Nanobody variants against a helix-turn-helix DNA binding domain protein

The starting design is a nanobody that lies across the strands of its target, a helix-turn-helix DNA binding domain protein, using both its framework and its binding loops (CDRs). All structures and binding changes here are computed predictions, not experimental observations.

Target sequence: MKVTVTAEWQEFHRNDVHGHRVEVAGYTAVVEQVSKADWKNGDYSPVWQLTVLQDHLRIVEVGQRDTLQDAKSAAETVIQADIQRNYNGAV

Starting nanobody: EVQLVESGGGLVQPGRSLTLSCAASGFRSRFYLMGWYRQAPGKQRELVAAIMDRSTVDADSVKGRFTISRDNAKNSIYLQMNSLRPEDTALYYCAAFDSDDIGFYWGQGTQVTVSS

Co-folded model of the target and the binder:
Amino acid sequence: MKVTVTAEWQEFHRNDVHGHRVEVAGYTAVVEQVSKADWKNGDYSPVWQLTVLQDHLRIVEVGQRDTLQDAKSAAETVIQADIQRNYNGAV
Amino acid sequence: EVQLVESGGGLVQPGRSLTLSCAASGFRSRFYLMGWYRQAPGKQRELVAAIMDRSTVDADSVKGRFTISRDNAKNSIYLQMNSLRPEDTALYYCAAFDSDDIGFYWGQGTQVTVSS
Repeated sequence: MKVTVTAEWQEFHRNDVHGHRVEVAGYTAVVEQVSKADWKNGDYSPVWQLTVLQDHLRIVEVGQRDTLQDAKSAAETVIQADIQRNYNGAV
Repeated sequence: EVQLVESGGGLVQPGRSLTLSCAASGFRSRFYLMGWYRQAPGKQRELVAAIMDRSTVDADSVKGRFTISRDNAKNSIYLQMNSLRPEDTALYYCAAFDSDDIGFYWGQGTQVTVSS
């Protein structure tokens, strides 16, 4: 069975953090612009930190992507895959 | 304005221990989820351990070595890091999830370096 997720992202700015967030199907995804903090290579350029939770409790995914669109797409893919695994595991 | 302040990082030899602390301030809501994340140079930021009202989650790479704990009266979390290895070298971040505002707050990080 295929599961499709449609997400309506909301932009936010707080504590000088630029981010986007969505709640869908009991999942919460947050993408926030942070520094790469690669001090050995002197690379402090921005990157998008992705965090996905189920029911605000279970951490489903943590990662980084170079662009906002890639972070949003990854979040949606991870949520869709997690829903699919739960259906498969319940059988 | 919410702030998370990490402390306790430093340079230690392999096999030694460190305790990290993170204090939260400037908030008016409860954090149900707080945690420690780490980022080594050139690598992605990864979860180390998280704590909720009733349970904790640990990364496989640190299971049995690191213990997260929480002091709700001080709005603080701690990470006890035992049997440290060179691969634990990273910038360690405190994070808190605000379910009312649907977002994460991040600290500035505290450096842990494990080297001979």

Numbering is sequential along each chain and follows no antibody scheme. The binder's CDR3 meets a charged patch at target Arg14, Arg21 and Glu23, and a less polar one at target Val30, Thr51 and Leu53. CDR1 touches target Leu53, CDR2 touches target Leu57, and the framework reaches the target loop from Lys36 to Lys40. Each trial mutates the best binder so far, called the parent.

1. What happens when Tyr32 in CDR1 becomes Asn? The variant is predicted to bind worse than the parent. Tyr32 has no lasting contact with the target, and the variant cannot be placed reliably, so the contacts leave this result unexplained.

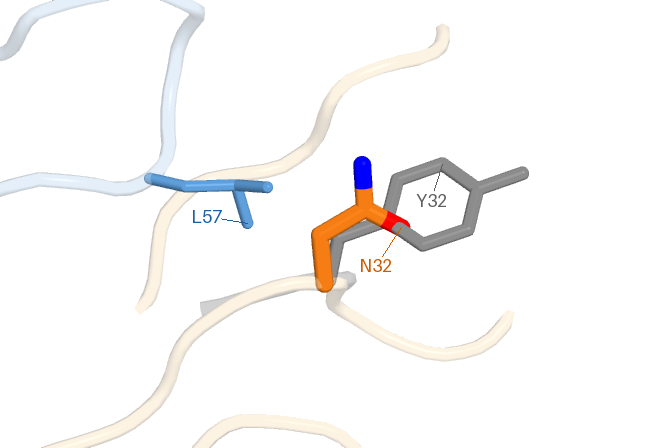
Binder Tyr32 to Asn beside target Leu57, with the old side chain gray, the new one orange and the target blue. Here and below, any dashes link polar atoms that lie close in one sampled model; some don't hold up in repeat predictions, and the text doesn't count them.

2. How does Met52 to Ser, in CDR2, fare? It scores below the parent. Met52 rests against target Leu57, and although the variant's position is uncertain, a short, polar serine is probably a poorer partner for leucine.

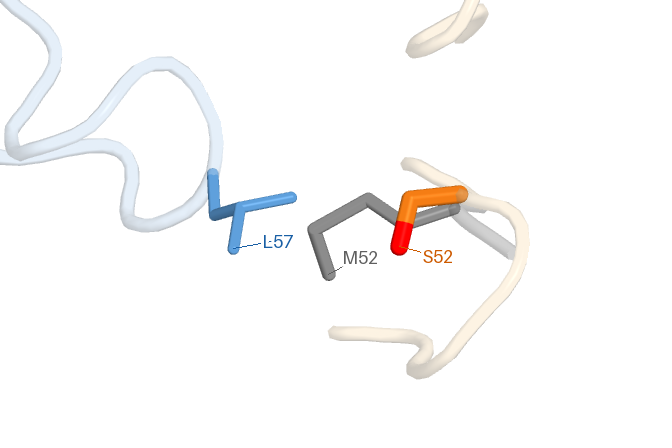
Binder Met52 to Ser, overlaid on the parent's pose, near target Leu57.

3. What does Ile102 to Gln do in CDR3? Predicted binding is worse. Ile102 lies against target Arg21 and Glu23, whose charged tips sit on hydrocarbon stems. No clear arrangement emerges for the variant, but those stems may prefer a branched, nonpolar neighbor to an amide.

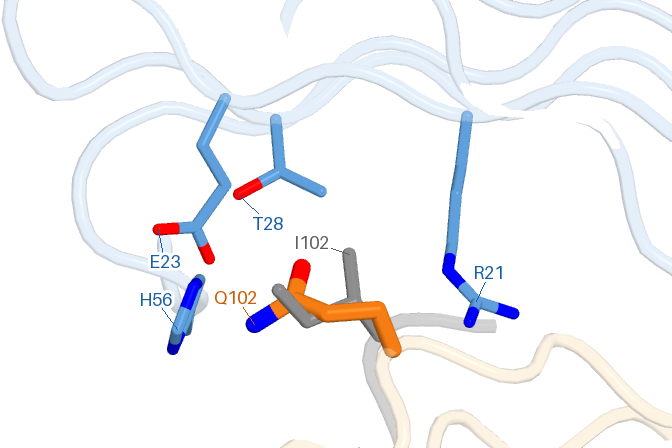
Binder Ile102 to Gln, overlaid on the parent's pose, among target Arg21, Glu23, Thr28 and His56.

4. What if three CDR3 neighbors change together, Gly103 to Phe, Phe104 to His and Tyr105 to Thr? The result scores below the parent and has no dependable placement. In the parent, the Gly103 backbone and Tyr105 hydrogen-bond to target Arg14, while Phe104 covers target Val30 and Thr51. Crowding at 103, polarity at 104 or the missing ring at 105 could each contribute.

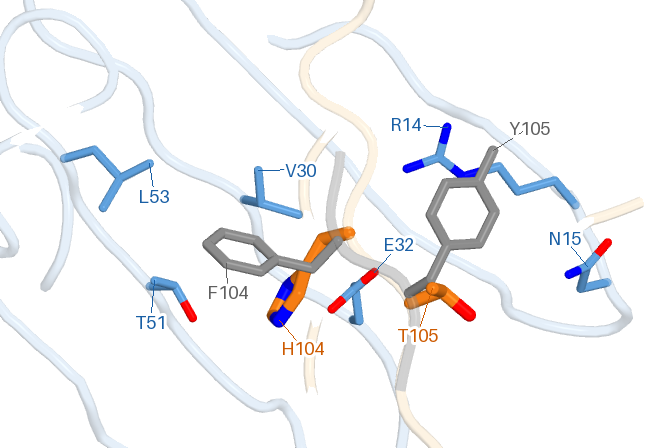
Binder Phe104 to His and Tyr105 to Thr, overlaid on the parent's pose, near target Arg14, Asn15, Val30 and Thr51.

5. Where does Ala50 to Met in CDR2, with Asp101 to Asn in CDR3, leave the design? It is predicted to bind worse. Ala50 only grazes target Ile59, whereas Asp101 forms a salt bridge with target Arg14. Neutral asparagine cannot keep that charge pairing, a plausible cost, though with the complex unresolved methionine's bulk is also a candidate.

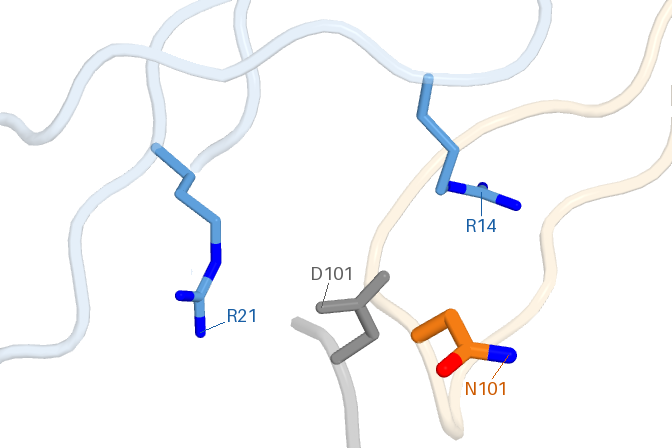
Binder Asp101 to Asn beside target Arg14 and Arg21.

6. How does CDR3 respond to Ser99 to Thr with Gly103 to Phe? The pair scores below the parent, which is still the starting design. Ser99 touches target His56, and the Gly103 backbone bonds to target Arg14. The new contacts are unknown, but added bulk at either site may distort the loop, especially since glycine allows backbone angles that other residues resist.

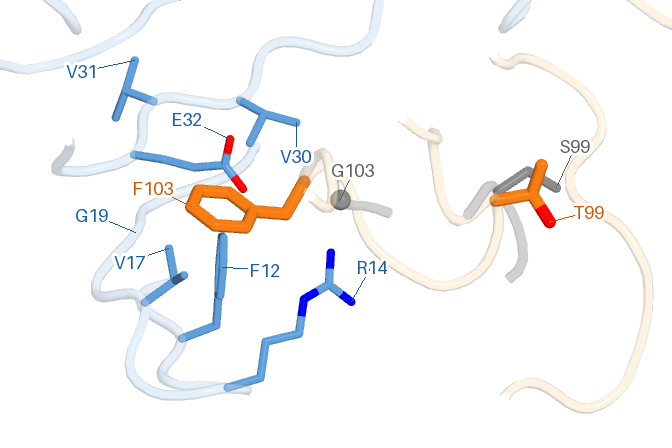
Binder Gly103 to Phe and Ser99 to Thr, overlaid on the parent's pose, with target Phe12, Arg14, Val30 and Glu32.

7. And Ser99 to Asp, on its own? This variant is predicted to bind better and becomes the parent. Asp99 sits against target His56, as serine does. Elsewhere, binder Asp101 gains a salt bridge to target Arg21, while binder Tyr105 loses its hydrogen bond to target Arg14. The benefit may be indirect, through a small shift of CDR3 against the arginines.

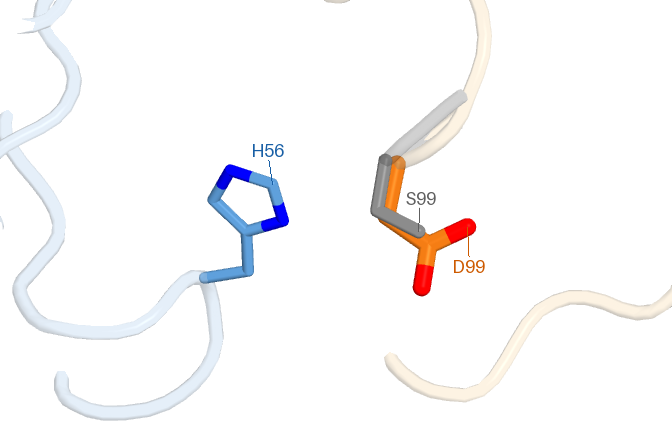
Binder Ser99 to Asp beside target His56.

8. What comes of Asp101 to Glu, Phe104 to Leu and Tyr105 to Phe, all in CDR3? They score far below the parent, with no trustworthy pose. In the parent, Asp101 bridges target Arg14 and Arg21, Phe104 fits against target Val30, Glu32 and Thr51, and Tyr105 leans on target Arg14 and Asn15. Each swap keeps its broad chemistry, which suggests that exact length or shape matters somewhere in this stretch.

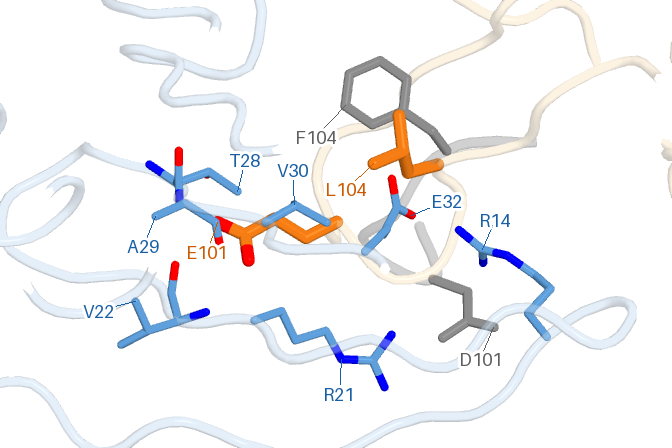
Binder Phe104 to Leu and Asp101 to Glu, overlaid on the parent's pose, near target Arg14, Arg21, Val30 and Glu32.

9. What about moving a CDR3 charge, through Asp99 to His and Phe104 to Asp? Predicted binding is far worse. Asp99 adjoins target His56, and the Phe104 ring lies on target Val30, Glu32 and Thr51. An aspartate at 104 would cover less surface and might repel that glutamate, but the pose is uncertain and the new histidine may share the blame.

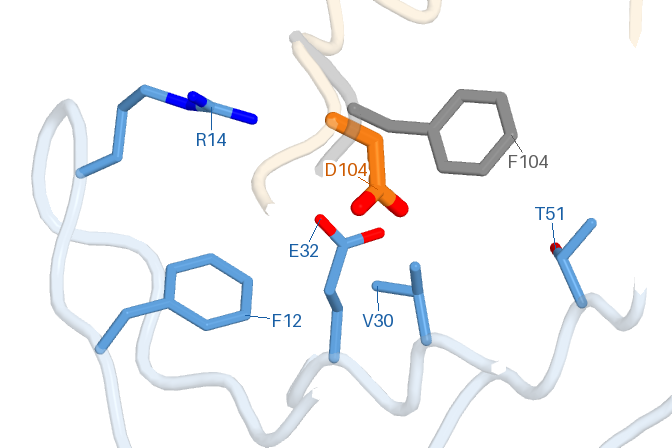
Binder Phe104 to Asp, overlaid on the parent's pose, near target Val30, Glu32 and Thr51.

10. What is the effect of Asp101 to Glu and Gly103 to Ala, each adding one carbon to CDR3? The design scores far below the parent and settles into no clear position. Both original residues bond to target Arg14 through their backbones, and Asp101 also pairs with the charges of target Arg14 and Arg21. Since the acid is retained, disturbed geometry is the likelier cause.

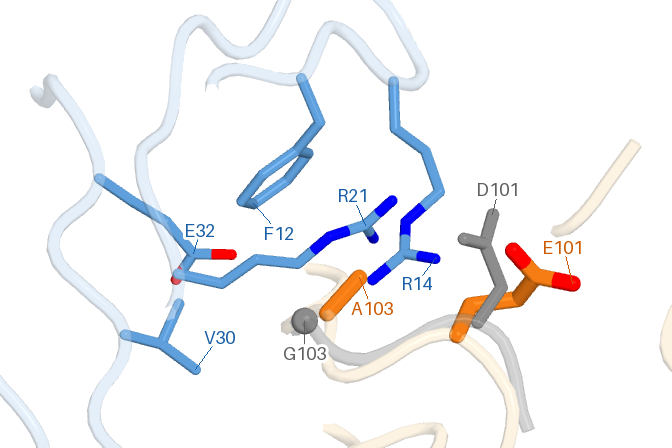
Binder Gly103 to Ala and Asp101 to Glu, overlaid on the parent's pose, near target Phe12, Arg14 and Arg21.

11. How does Ala50 to Ser in CDR2 combine with Asp98 to Gly and Phe104 to Pro in CDR3? The variant is predicted to bind far worse, and its contacts cannot be read reliably. Ala50 merely brushes target Ile59, but Asp98 has a salt bridge to target Arg14, and the Phe104 backbone bonds to target Glu32. Glycine removes the charge, while proline lacks both an aromatic ring and a backbone NH, so either could be costly.

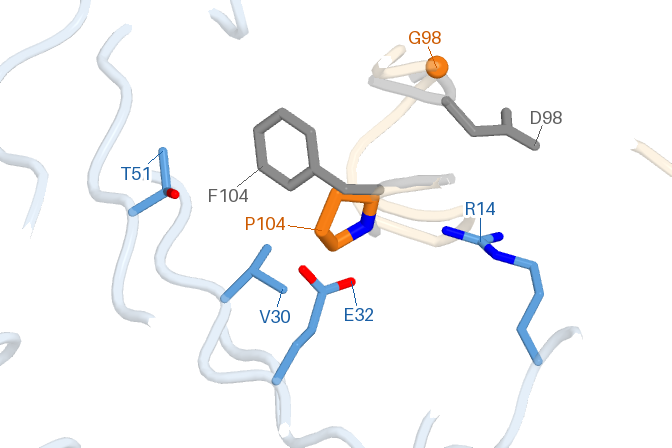
Binder Phe104 to Pro and Asp98 to Gly, overlaid on the parent's pose, near target Arg14, Val30, Glu32 and Thr51.

12. What follows from Leu33 to Asn in CDR1? It scores below the parent. Leu33 nestles against target Leu53, whereas Asn33 hydrogen-bonds to the backbone of target His56. Meanwhile, binder Asp98 loses its salt bridge to target Arg14, and binder Asp101 loses those to target Arg14 and Arg21. The new bond apparently does not repay the lost packing and charge pairing.

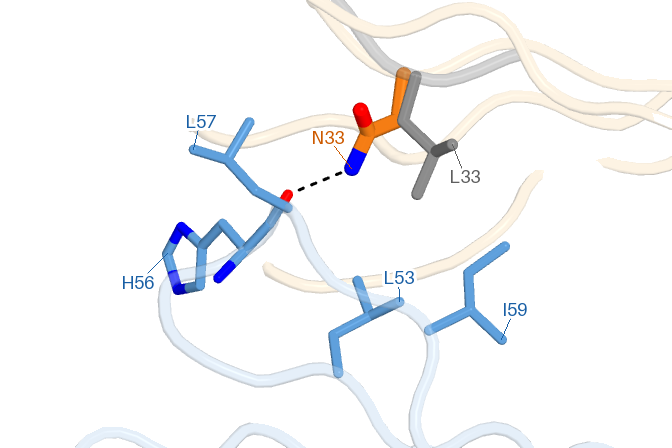
Binder Leu33 to Asn among target Leu53, His56, Leu57 and Ile59.

13. How do Phe97 to Tyr and Ile102 to Leu fare in CDR3? Together they score far below the parent. Phe97 contacts target Leu53 and His56, while Ile102 lies against target Arg21, Glu23 and His56 and makes a backbone bond to that arginine. The added hydroxyl or the shifted branch could upset the fit, but this variant has no reliable pose and cannot separate them.

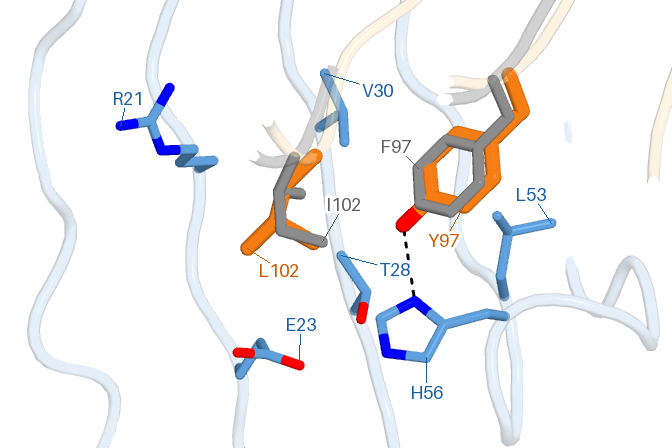
Binder Ile102 to Leu and Phe97 to Tyr near target Arg21, Glu23, Leu53 and His56.

14. What if Phe97 to Tyr is paired with Tyr32 to Asn in CDR1? The pair is predicted to bind better and is carried forward. Tyr97 keeps the ring against target Leu53 and His56 and adds a hydrogen bond to the histidine. Binder position 32 only skims target Leu57, before and after. Binder Leu33 now reaches target Ile59, binder Gln111 meets target Trp39, and the binder's Phe104 backbone bonds to target Arg14, while binder Glu1 leaves target Asn15. Because Asn32 alone scores below the starting design, Tyr97 is the likelier contributor, though it is never tested alone. That also casts suspicion on Leu102 in trial 13.

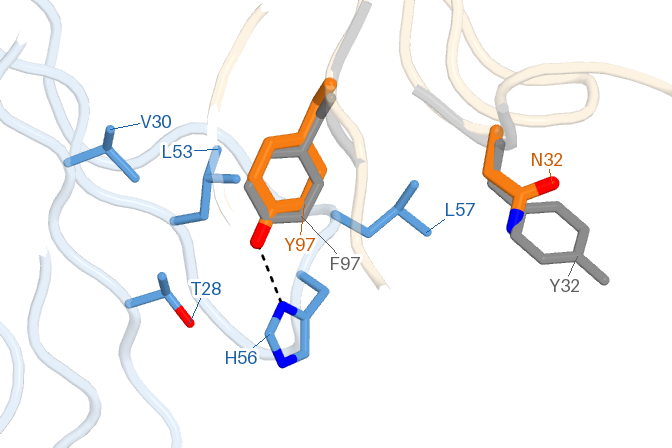
Binder Phe97 to Tyr and Tyr32 to Asn near target Leu53, His56 and Leu57.

15. Where do Val57 to Phe in CDR2 and Phe104 to Ser in CDR3 lead? Predicted binding is far worse, with no convincing placement. Binder Val57 scarcely reaches target Ile59, while binder Phe104 presses on target Glu32 and Thr51. Serine would probably leave that surface uncovered, although the new bulk at 57 may also interfere.

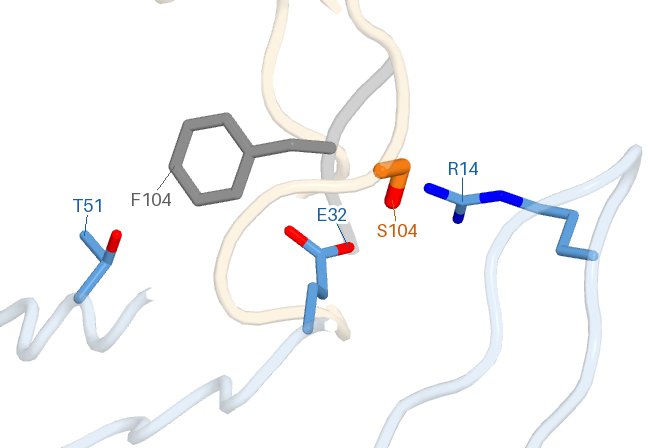
Binder Phe104 to Ser, overlaid on the parent's pose, near target Arg14, Glu32 and Thr51.

16. What results from Arg28 to Leu and Met34 to Val in CDR1, with Asp99 to Ser in CDR3? The combination scores above the parent and is kept. Neither CDR1 position has a stable target contact before or after, and binder position 99 stays against target His56. In CDR2, Met52 gains contact with target Arg58 and Ile59, and Asp53 with target Leu57, while binder Phe104 loses its backbone bond to target Arg14. A reshaped CDR1 may reposition its neighboring loop, but no single mutation can take the credit.

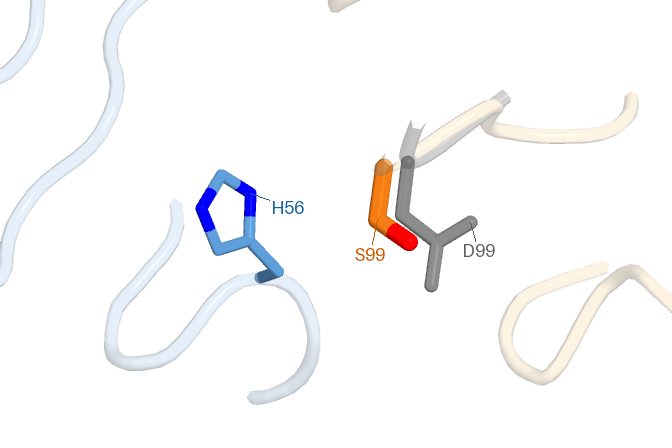
Binder Asp99 to Ser beside target His56.

The design from trial 16 is the best overall, predicted to bind far better than the start and with a confidently modelled interface. It carries Arg28 to Leu, Tyr32 to Asn, Met34 to Val and Phe97 to Tyr, with position 99 back at serine.

Final nanobody: EVQLVESGGGLVQPGRSLTLSCAASGFLSRFNLVGWYRQAPGKQRELVAAIMDRSTVDADSVKGRFTISRDNAKNSIYLQMNSLRPEDTALYYCAAYDSDDIGFYWGQGTQVTVSS

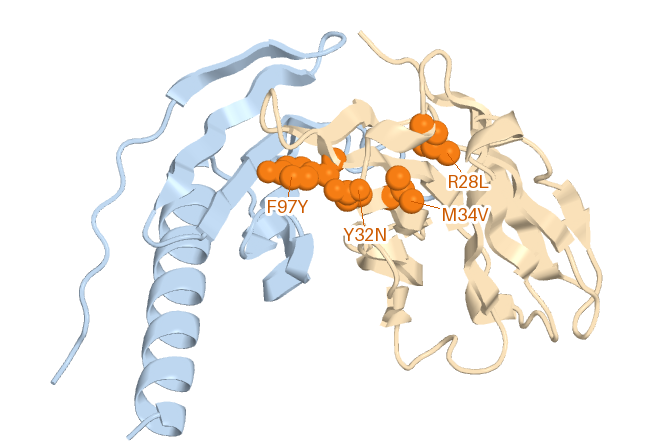
The final complex, with the target pale blue, the binder pale orange and side chains that differ from the start as orange spheres.

What, then, does this target want from a binder? The predictions favor a CDR3 with short acids, Asp98 facing target Arg14 and Asp101 facing target Arg14 and Arg21. They favor nonpolar Ile102, tiny Gly103 and an aromatic Phe104 over target Val30, Glu32 and Thr51, with Tyr105 alongside target Arg14. Tyr97 offers both a ring and a hydrogen bond to target His56, and binder position 99 accommodates Ser or Asp. Except at 99 and 102, these CDR3 preferences are inferred from combined mutations.

Outside CDR3, the predictions favor hydrophobic Leu33 and Met52 against target Leu53, Leu57 and Ile59. Framework residues such as Gln39, Gln44, Arg45 and Trp106 also carry the interface, though no trial varies them. The changes to avoid, by these predictions, are polar replacements at binder positions 33, 52 and 102, and combinations that neutralize or lengthen Asp101, enlarge Gly103 or replace Phe104.